# Side-chain substitutions in a minibinder against a phage gp6-like head-tail connector protein

The target was a phage gp6-like head-tail connector protein.

Target sequence: MNEIIQDLLIDIPKASPNKLELLIKRAINQINNYLNKNFSESDSIKNFKYAIEQIVLDTYLYQQSKQYKDGIVRITEGERSIEYKSTSSTGRVIFTDEVKAMLPTPYVRLMG

Starting minibinder sequence: SLRRIRNRRIVRREVRIAYRAIKKSKSIDELLKNEDRFLRKLAKEGIIKSDKQLFFLQTLTGDAFLEPVSEKEMEREAFRILGL

Computed backbone of the complex, before any changes:
């Protein structure tokens, strides 16, 4: 945890450590959901450090640049995406294809 | 419409509950539990319609924990995000 926070503070020195910790935990949740496996926080940091750092950086910069543009999403026909069945459905982050390329192939969910 | 009135009433109640729990949270893990409860309730009621709304709502709950956001400010922003 602390090592990732210190790495991120080099690139975004104005970010509060509590904000970074929140975003790190959300990034870990997203990676675990993507991989279909529940890694511990320490194992996630050990195995996916650079992916976590990139997710946090992307999400933080988006929130700084976009938080004023649209606080309202007009609900239109066909727009659906929310599922809370998974263990990590909370903590949505910016999760790009470039970050996915840093991660292993997701585990197969053979039995549901 | 009656559905909008119903949804506004639910959101007002759930924001009040979530705000109080988030402000009492002593750790980010407690925040995440309280946030998850809030988001799951709104999703179960069919009030959250998109990933974009979910992203903005979880940004809002994070801000309620990290910043001096008032209950009324959280309520107003939740209505904006949800189109209510």
């Amino acid at each position: 945890m602390n090592e990732i926070i210190q790495d991120l503070l080099i690139d975004i020195p104005k970010a509060s450590p509590n904000k970074l910790e929140l975003l790190i935990k959300r990034a870990i949740n997203q990676i675990n959901n993507y991989l279909n496996k529940n890694f511990s926080e320490s194992d996630s940091i050990k195995n996916f450090k650079y992916a976590i750092e990139q997710i946090v950086l992307d999400t933080y910069l988006y929130q700084q640049s976009k938080q004023y543009k649209d606080g309202i999403v007009r609900i239109t026909e066909g727009e659906r995406s929310i599922e809370y069945k998974s263990t990590s459905s909370t903590g949505r982050v910016i999760f790009t294809d470039e970050v996915k390329a840093m991660l292993p192939t997701p585990y197969v969910r053979l039995m549901g | 419409s009656l559905r909008r009135i119903r949804n506004r009433r639910i959101v007002r109640r759930e924001v009040r509950i979530a705000y109080r729990a988030i402000k009492k949270s002593k750790s980010i893990d407690e925040l995440l539990k309280n946030e998850d409860r809030f988001l799951r309730k709104l999703a179960k009621e069919g009030i959250i319609k998109s990933d974009k709304q979910l992203f903005f709502l979880q940004t809002l709950t994070g801000d309620a924990f990290l910043e001096p956001v008032s209950e009324k400010e959280m309520e107003r922003e939740a209505f904006r995000i949800l189109g209510l």

All structures and effects on binding described here were computed rather than measured.

## Contacts around target Arg26 and Tyr62

The first design changed binder Glu35 to Tyr and Arg40 to Val. Glu35 had formed a salt bridge with target Arg26, and Arg40 had rested against target Tyr84. For this variant, predicted affinity declined sharply. Val40 still reached Tyr84, but Tyr35 found no lasting partner, making the lost charge pair a plausible cause.

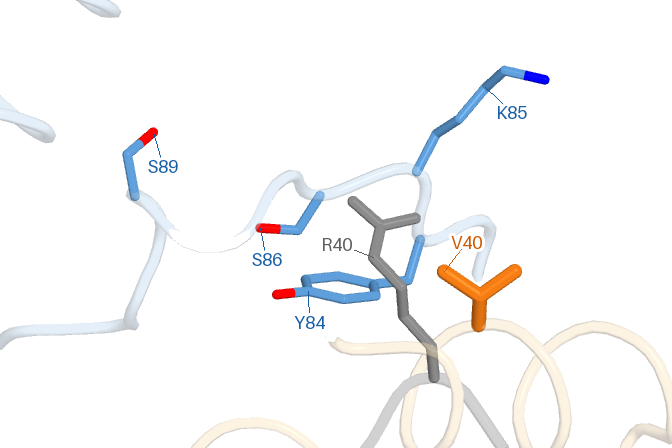
Arg40 to Val near target Tyr84, with the old side chain gray, the new one orange and target residues blue. Here and below, any dashes link polar atoms that lie close in one sampled model; the text goes by what most predictions agree on, which may be fewer bonds.

In binder helix 3, Lys52, which had no consistent contact, was changed to Trp, and Phe56, which grazed target Tyr62, to Asp. With the starting sequence as the baseline, the pair raised predicted affinity and was carried forward. Trp52 lay against target Tyr62, Arg74 and Ile94, whereas Asp56 only brushed Arg74. Burial of the large indole ring probably helped, although neither substitution was tested alone.

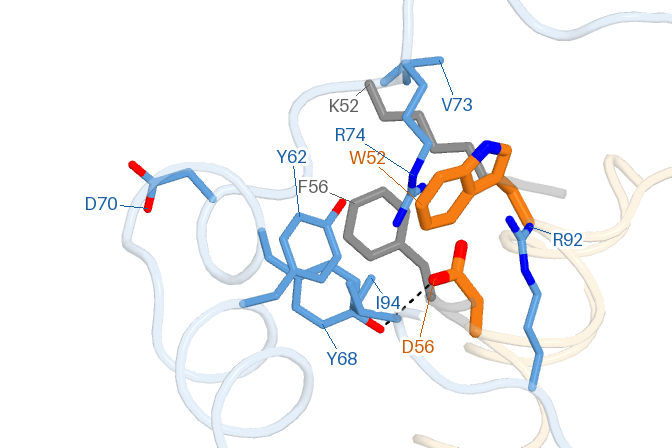
Lys52 to Trp and Phe56 to Asp, with target Tyr62, Arg74 and Ile94.

Two binder acids were then replaced by amides: Glu35, the partner of target Arg26, to Gln, and Asp63, at the edge of target Lys19, to Asn. For binding, the combination was predicted to be strongly detrimental. The complex could not be modelled reliably, so contacts offered no explanation, but neutral amides would attract these basic residues less well.

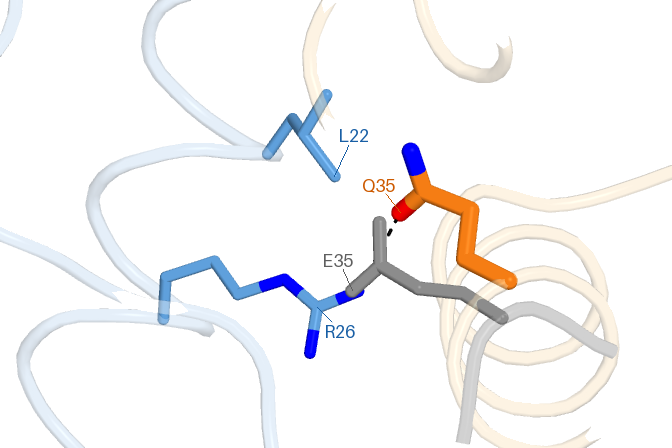
Glu35 to Gln, with target Leu22 and Arg26.

## The target surfaces at Leu22 and Tyr68

Binder Leu32, in helix 2 against target Leu22 and Lys25, was changed to Phe, and Asp51, marginally touching target Arg92, to Glu. The variant's predicted affinity increased, and it became the baseline. Phe32 extended its contacts to target Arg26, while Glu51 had no stable partner. The ring may have covered this patch more fully, but the binder also repositioned, and its Asp63 gained a salt bridge with target Lys19.

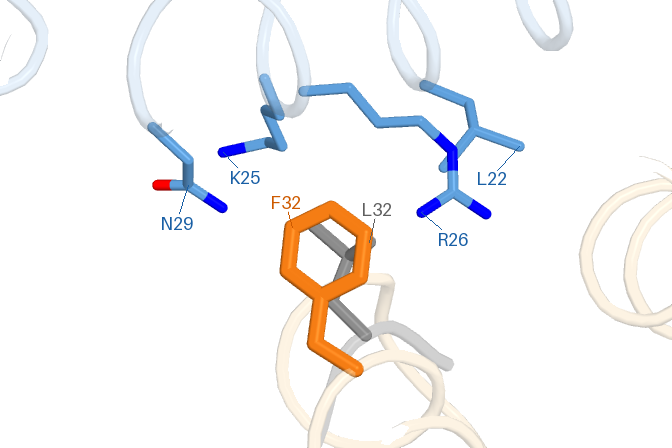
Leu32 to Phe, with target Leu22, Lys25 and Arg26.

The next design changed binder Asp56 back to Phe and Arg80 to Leu. Asp56 had hydrogen-bonded to target Tyr62 and adjoined Tyr68, while Arg80, in helix 4, had met target Gly71. Modelled affinity held steady, and the baseline was retained. Phe56 contacted target Tyr68, Gly71, Ile72 and Ile75, and Leu80 reached Ile72. These nonpolar contacts may have offset the loss of the hydrogen bond and of binder Trp52's contact with target Arg74.

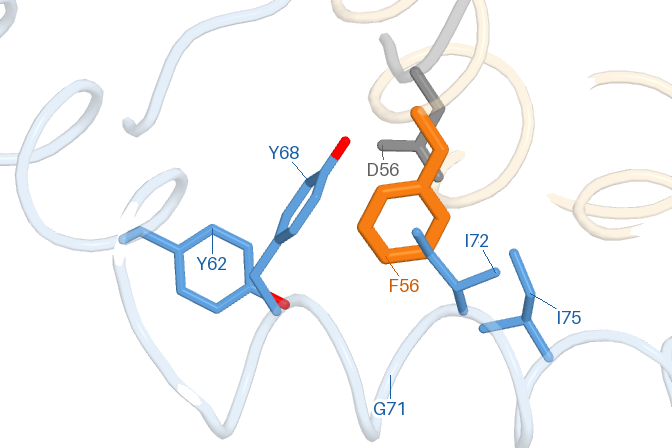
Asp56 to Phe, with target Tyr62, Tyr68, Ile72 and Ile75.

Binder Phe32, covering target Leu22, Lys25 and Arg26, was changed to Ser, and Asp63, paired with target Lys19, to Glu. Relative to the baseline, this lowered predicted affinity. Ser32 merely skimmed target Ser89 and Thr90, and Glu63 left Lys19 to hydrogen-bond with target Tyr68. Either the lost ring or the lost salt bridge could have been responsible.

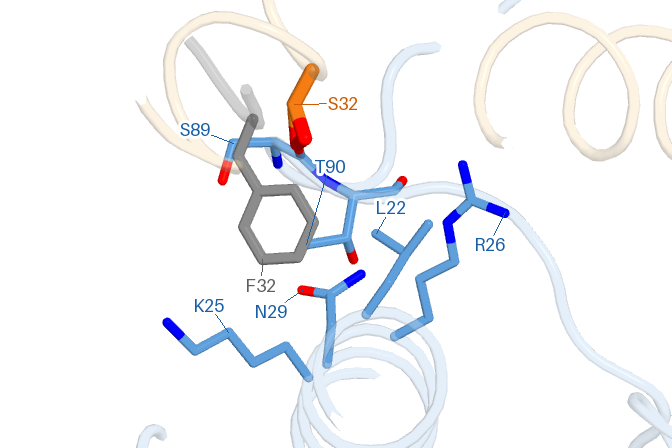
Phe32 to Ser, with target Leu22, Lys25, Arg26, Ser89 and Thr90.

## The target helix from Asn18 to Asn29

Binder Glu35, bridged to target Arg26, was shortened to Asp, and Gly62, lightly touching target Leu22 and Arg26, was enlarged to Ile. These substitutions were predicted to be highly detrimental to binding. No trustworthy arrangement of the complex emerged. Asp may have been too short for the salt bridge, or Ile too bulky for a space occupied by glycine.

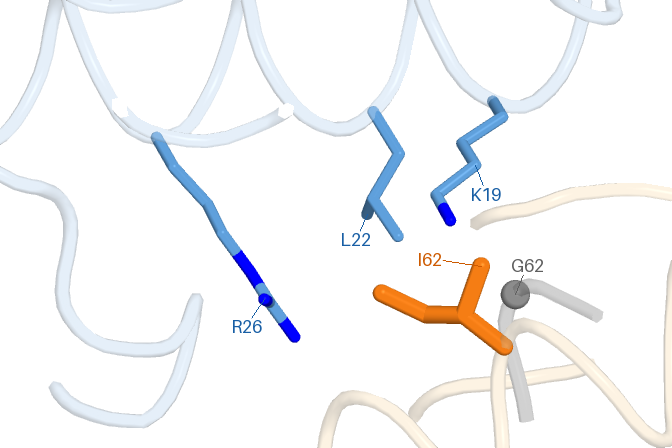
Gly62 to Ile, with target Lys19, Leu22 and Arg26.

Aromatic rings were introduced by changing binder Leu39 to Tyr and Leu66 to Phe. Leu39 had no persistent contact in this baseline, whereas Leu66 sat against target Asn18, Lys19 and Leu22. The variant's computed affinity decreased greatly. Phe66 kept the same neighbours, Tyr39 grazed target Ser89, and binder Arg80 left target Gly71. These modest changes did not explain so large a loss.

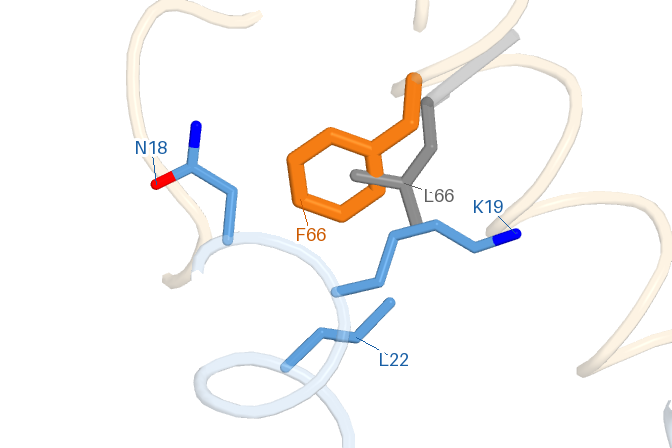
Leu66 to Phe, with target Asn18, Lys19 and Leu22.

Binder Phe32 was changed to Lys, and Glu51 back to Asp. Phe32 had lain across target Leu22, Lys25 and Arg26, while Glu51 had lacked a regular partner. For this variant, predicted affinity declined steeply. Lys32 only brushed target Asn29, and Asp51 was likewise unengaged. As with serine, a polar residue at position 32 abandoned the patch, and a positive charge was probably also unwelcome beside Lys25 and Arg26.

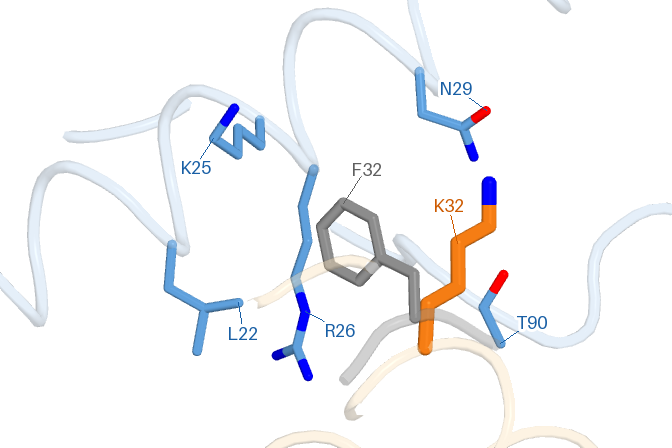
Phe32 to Lys, with target Leu22, Lys25, Arg26 and Asn29.

Binder Ile28, against target Glu21, Leu22 and Lys25, was changed to Lys, and Asp36, just touching target Ser88, to Phe. The pair lowered predicted affinity far below the baseline. Lys28 kept those neighbours and formed a salt bridge with Glu21, while Phe36 met target Ser89. The new charge pair may not have repaid the loss of a branched hydrophobic group beside Leu22, though Phe36 could also have contributed.

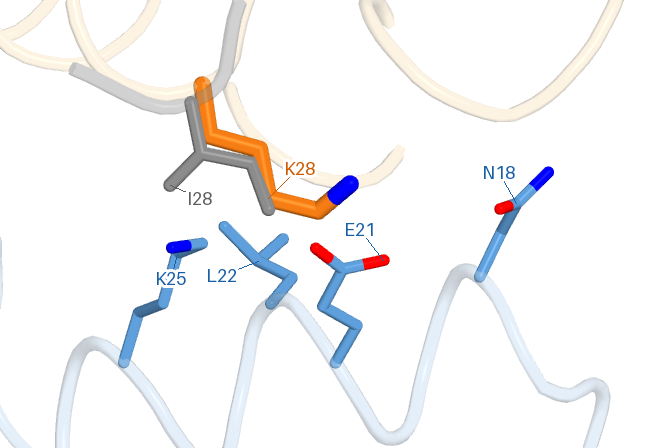
Ile28 to Lys, with target Glu21, Leu22 and Lys25.

## The target loop around Tyr84 and Arg92

Binder Ala43, in faint contact with target Tyr84, was changed to Tyr, and Phe55, against target Thr59, Tyr62, Arg92, Val93 and Ile94, to Met. The pair was predicted to be beneficial for binding and entered the baseline. Tyr43 lay along target Ile82 and Tyr84 and hydrogen-bonded to the Ile82 backbone. Met55 kept its predecessor's contacts except Thr59. Tyrosine plausibly anchored the loop, although flexible methionine may also have fitted its site better.

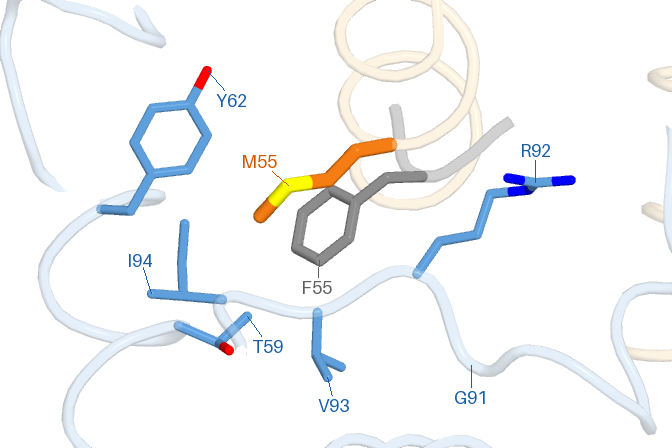
Phe55 to Met, with target Thr59, Tyr62, Arg92, Val93 and Ile94.

The following design changed binder Ile28 to Asp and Tyr43 to Leu. Ile28 had contacted target Glu21, Leu22 and Lys25, and Tyr43 had engaged target Ile82 and Tyr84. The variant's predicted affinity decreased markedly. Asp28 paired with Lys25 but approached the like-charged Glu21. Leu43 kept both neighbours without the hydrogen bond, and binder Asp63 lost its bridge to target Lys19. Both charges had now accompanied large losses at position 28, suggesting a preference for a nonpolar residue.

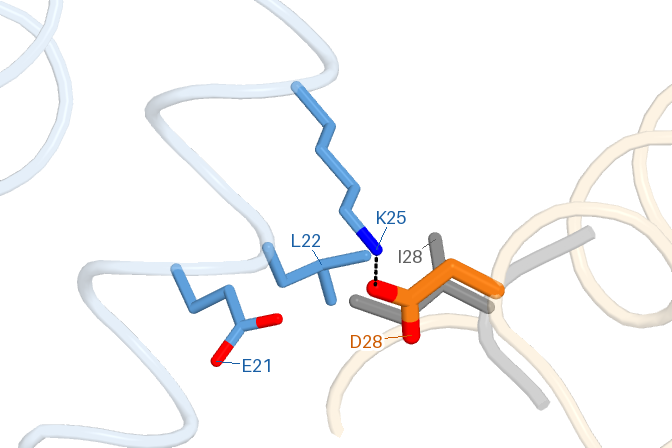
Ile28 to Asp, with target Glu21, Leu22 and Lys25.

Binder Leu39, which now leaned on target Tyr84, was changed to Phe, and Leu60, at the fringe of target Tyr68, to Tyr. For this variant, modelled affinity declined substantially. Neither ring held a contact with the target, and the binder moved, separating its Leu31 from target Leu22 and its Asp36 from Tyr84. Together with the Tyr39 design, this suggested that position 39 accommodated aromatic bulk poorly.

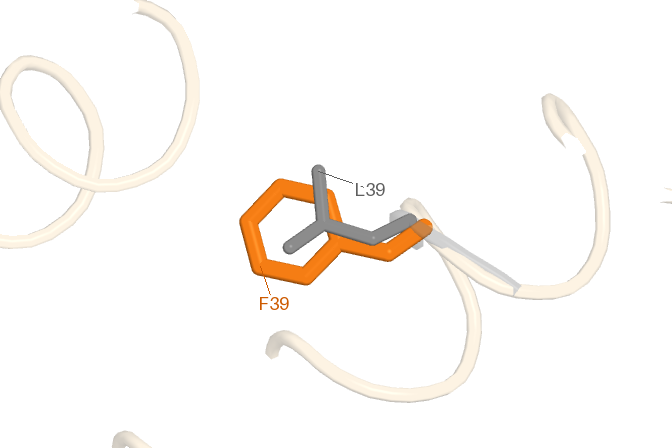
Leu39 to Phe, with the old binder superimposed on the new pose and no target residue near enough to be drawn.

## Binder helix 3 and its neighbours

Binder Gln58 was changed to Glu and Thr59 to Lys. Gln58 had contacted target Arg26 and Arg92, with hydrogen bonds to Arg26 and the Gly91 backbone. Binder Thr59 had hydrogen-bonded to target Gln63 and touched Tyr68. Against the baseline, the pair lowered predicted affinity. Glu58 gained a salt bridge with Arg26, but Lys59 lost the bond to Gln63 and came close to target Lys19, where repulsion may have outweighed that gain.

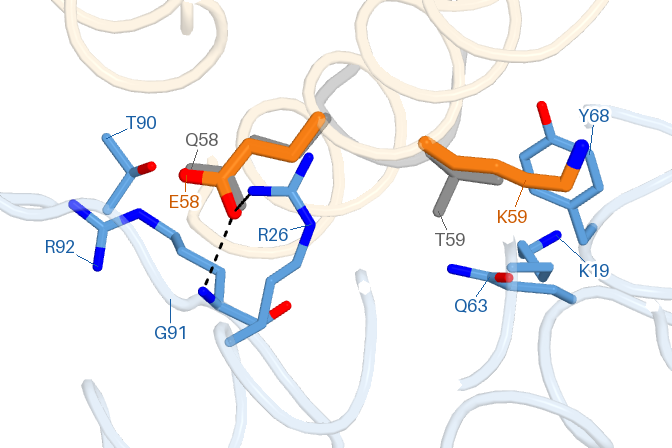
Gln58 to Glu and Thr59 to Lys, with target Lys19, Arg26, Gln63 and Arg92.

Binder Glu51, by now in a salt bridge with target Arg92, was changed to Lys, and Leu66, against target Asn18, Lys19 and Leu22, to Ile. The combination was predicted to be detrimental to binding. Ile66 retained those contacts, but Lys51 turned to target Glu77, and binder Leu54 lost touch with Arg92. Charge reversal beside the arginine seemed the likelier cause.

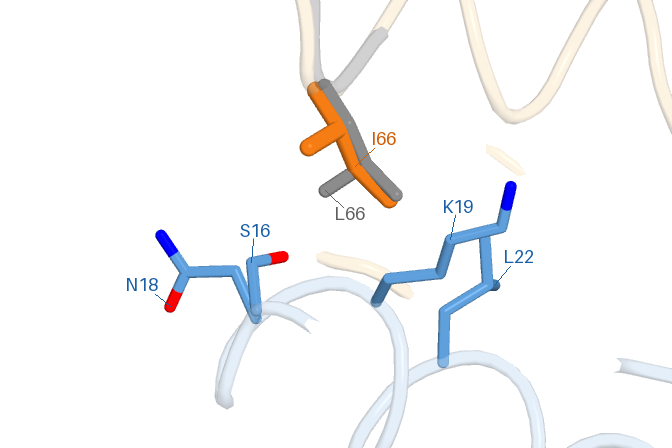
Leu66 to Ile, with target Asn18, Lys19 and Leu22.

Binder Arg40, resting on target Tyr84, was changed to Ala, and Trp52, set against target Tyr62, Arg74 and Ile94, to Gln. The variant's predicted affinity decreased. Ala40 still touched Tyr84, although binder Asp36 no longer lay against it, and Gln52 reached only target Val73. Like the original lysine, glutamine left the tryptophan's site unfilled, which probably contributed to the loss.

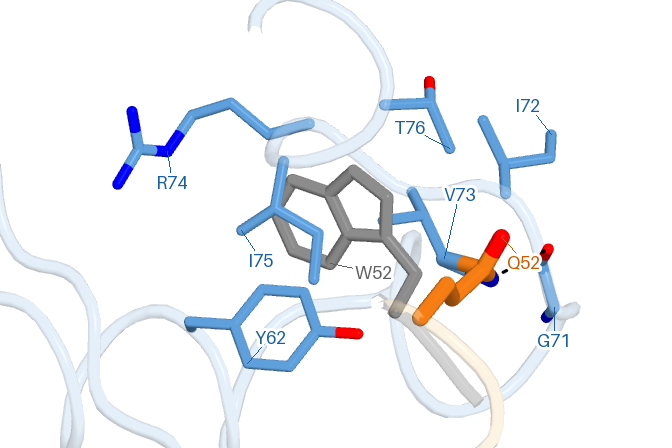
Trp52 to Gln, with target Tyr62, Val73 and Arg74.

## What the target wants from a binder

The best design combined Leu32 to Phe, Ala43 to Tyr, Asp51 to Glu, Lys52 to Trp, Phe55 to Met and Phe56 to Asp. It was predicted to bind far better than the starting sequence, with a confidently modelled interface.

Best design sequence: SLRRIRNRRIVRREVRIAYRAIKKSKSIDELFKNEDRFLRKLYKEGIIKSEWQLMDLQTLTGDAFLEPVSEKEMEREAFRILGL

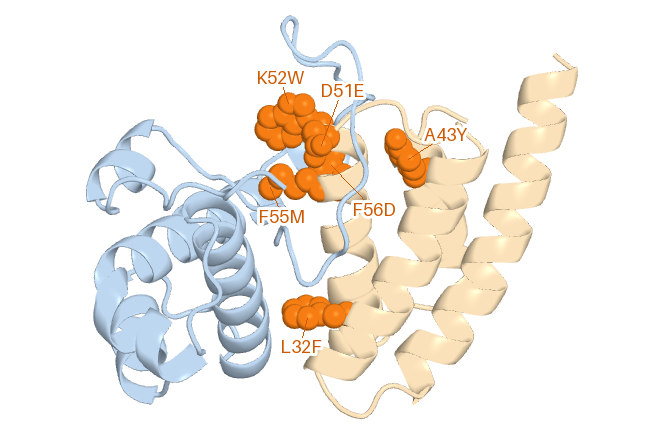
The whole final complex, with the target pale blue, the binder pale orange and side chains that differ from the start as orange spheres.

Because substitutions came in pairs, preferences at individual positions remained inferences. The predictions favored nonpolar coverage of the target's Leu22 surface by binder Ile28, Phe32 and Leu66. They also favored Trp52 and Met55 against target Tyr62 and Ile94, and Tyr43 along target Ile82 and Tyr84, where it supplied both a ring and a hydrogen bond.

Around these contacts, the predictions favored acids facing the target's basic residues: binder Glu35 opposite Arg26, Asp63 opposite Lys19 and Glu51 opposite Arg92. Length appeared to matter as well as charge. Neutral hydrogen-bonding residues were preferred at binder positions 58 and 59, while position 56 appeared to tolerate either Asp or Phe.

The predictions argued against charge at binder position 28, polar residues at 32 and 52, lysine at 51 and 59, aromatic rings at 39, bulk at 62 and every replacement tried for Glu35 or Arg40. A new salt bridge did not ensure better predicted binding when it came at the expense of nonpolar coverage or alongside a repulsive charge.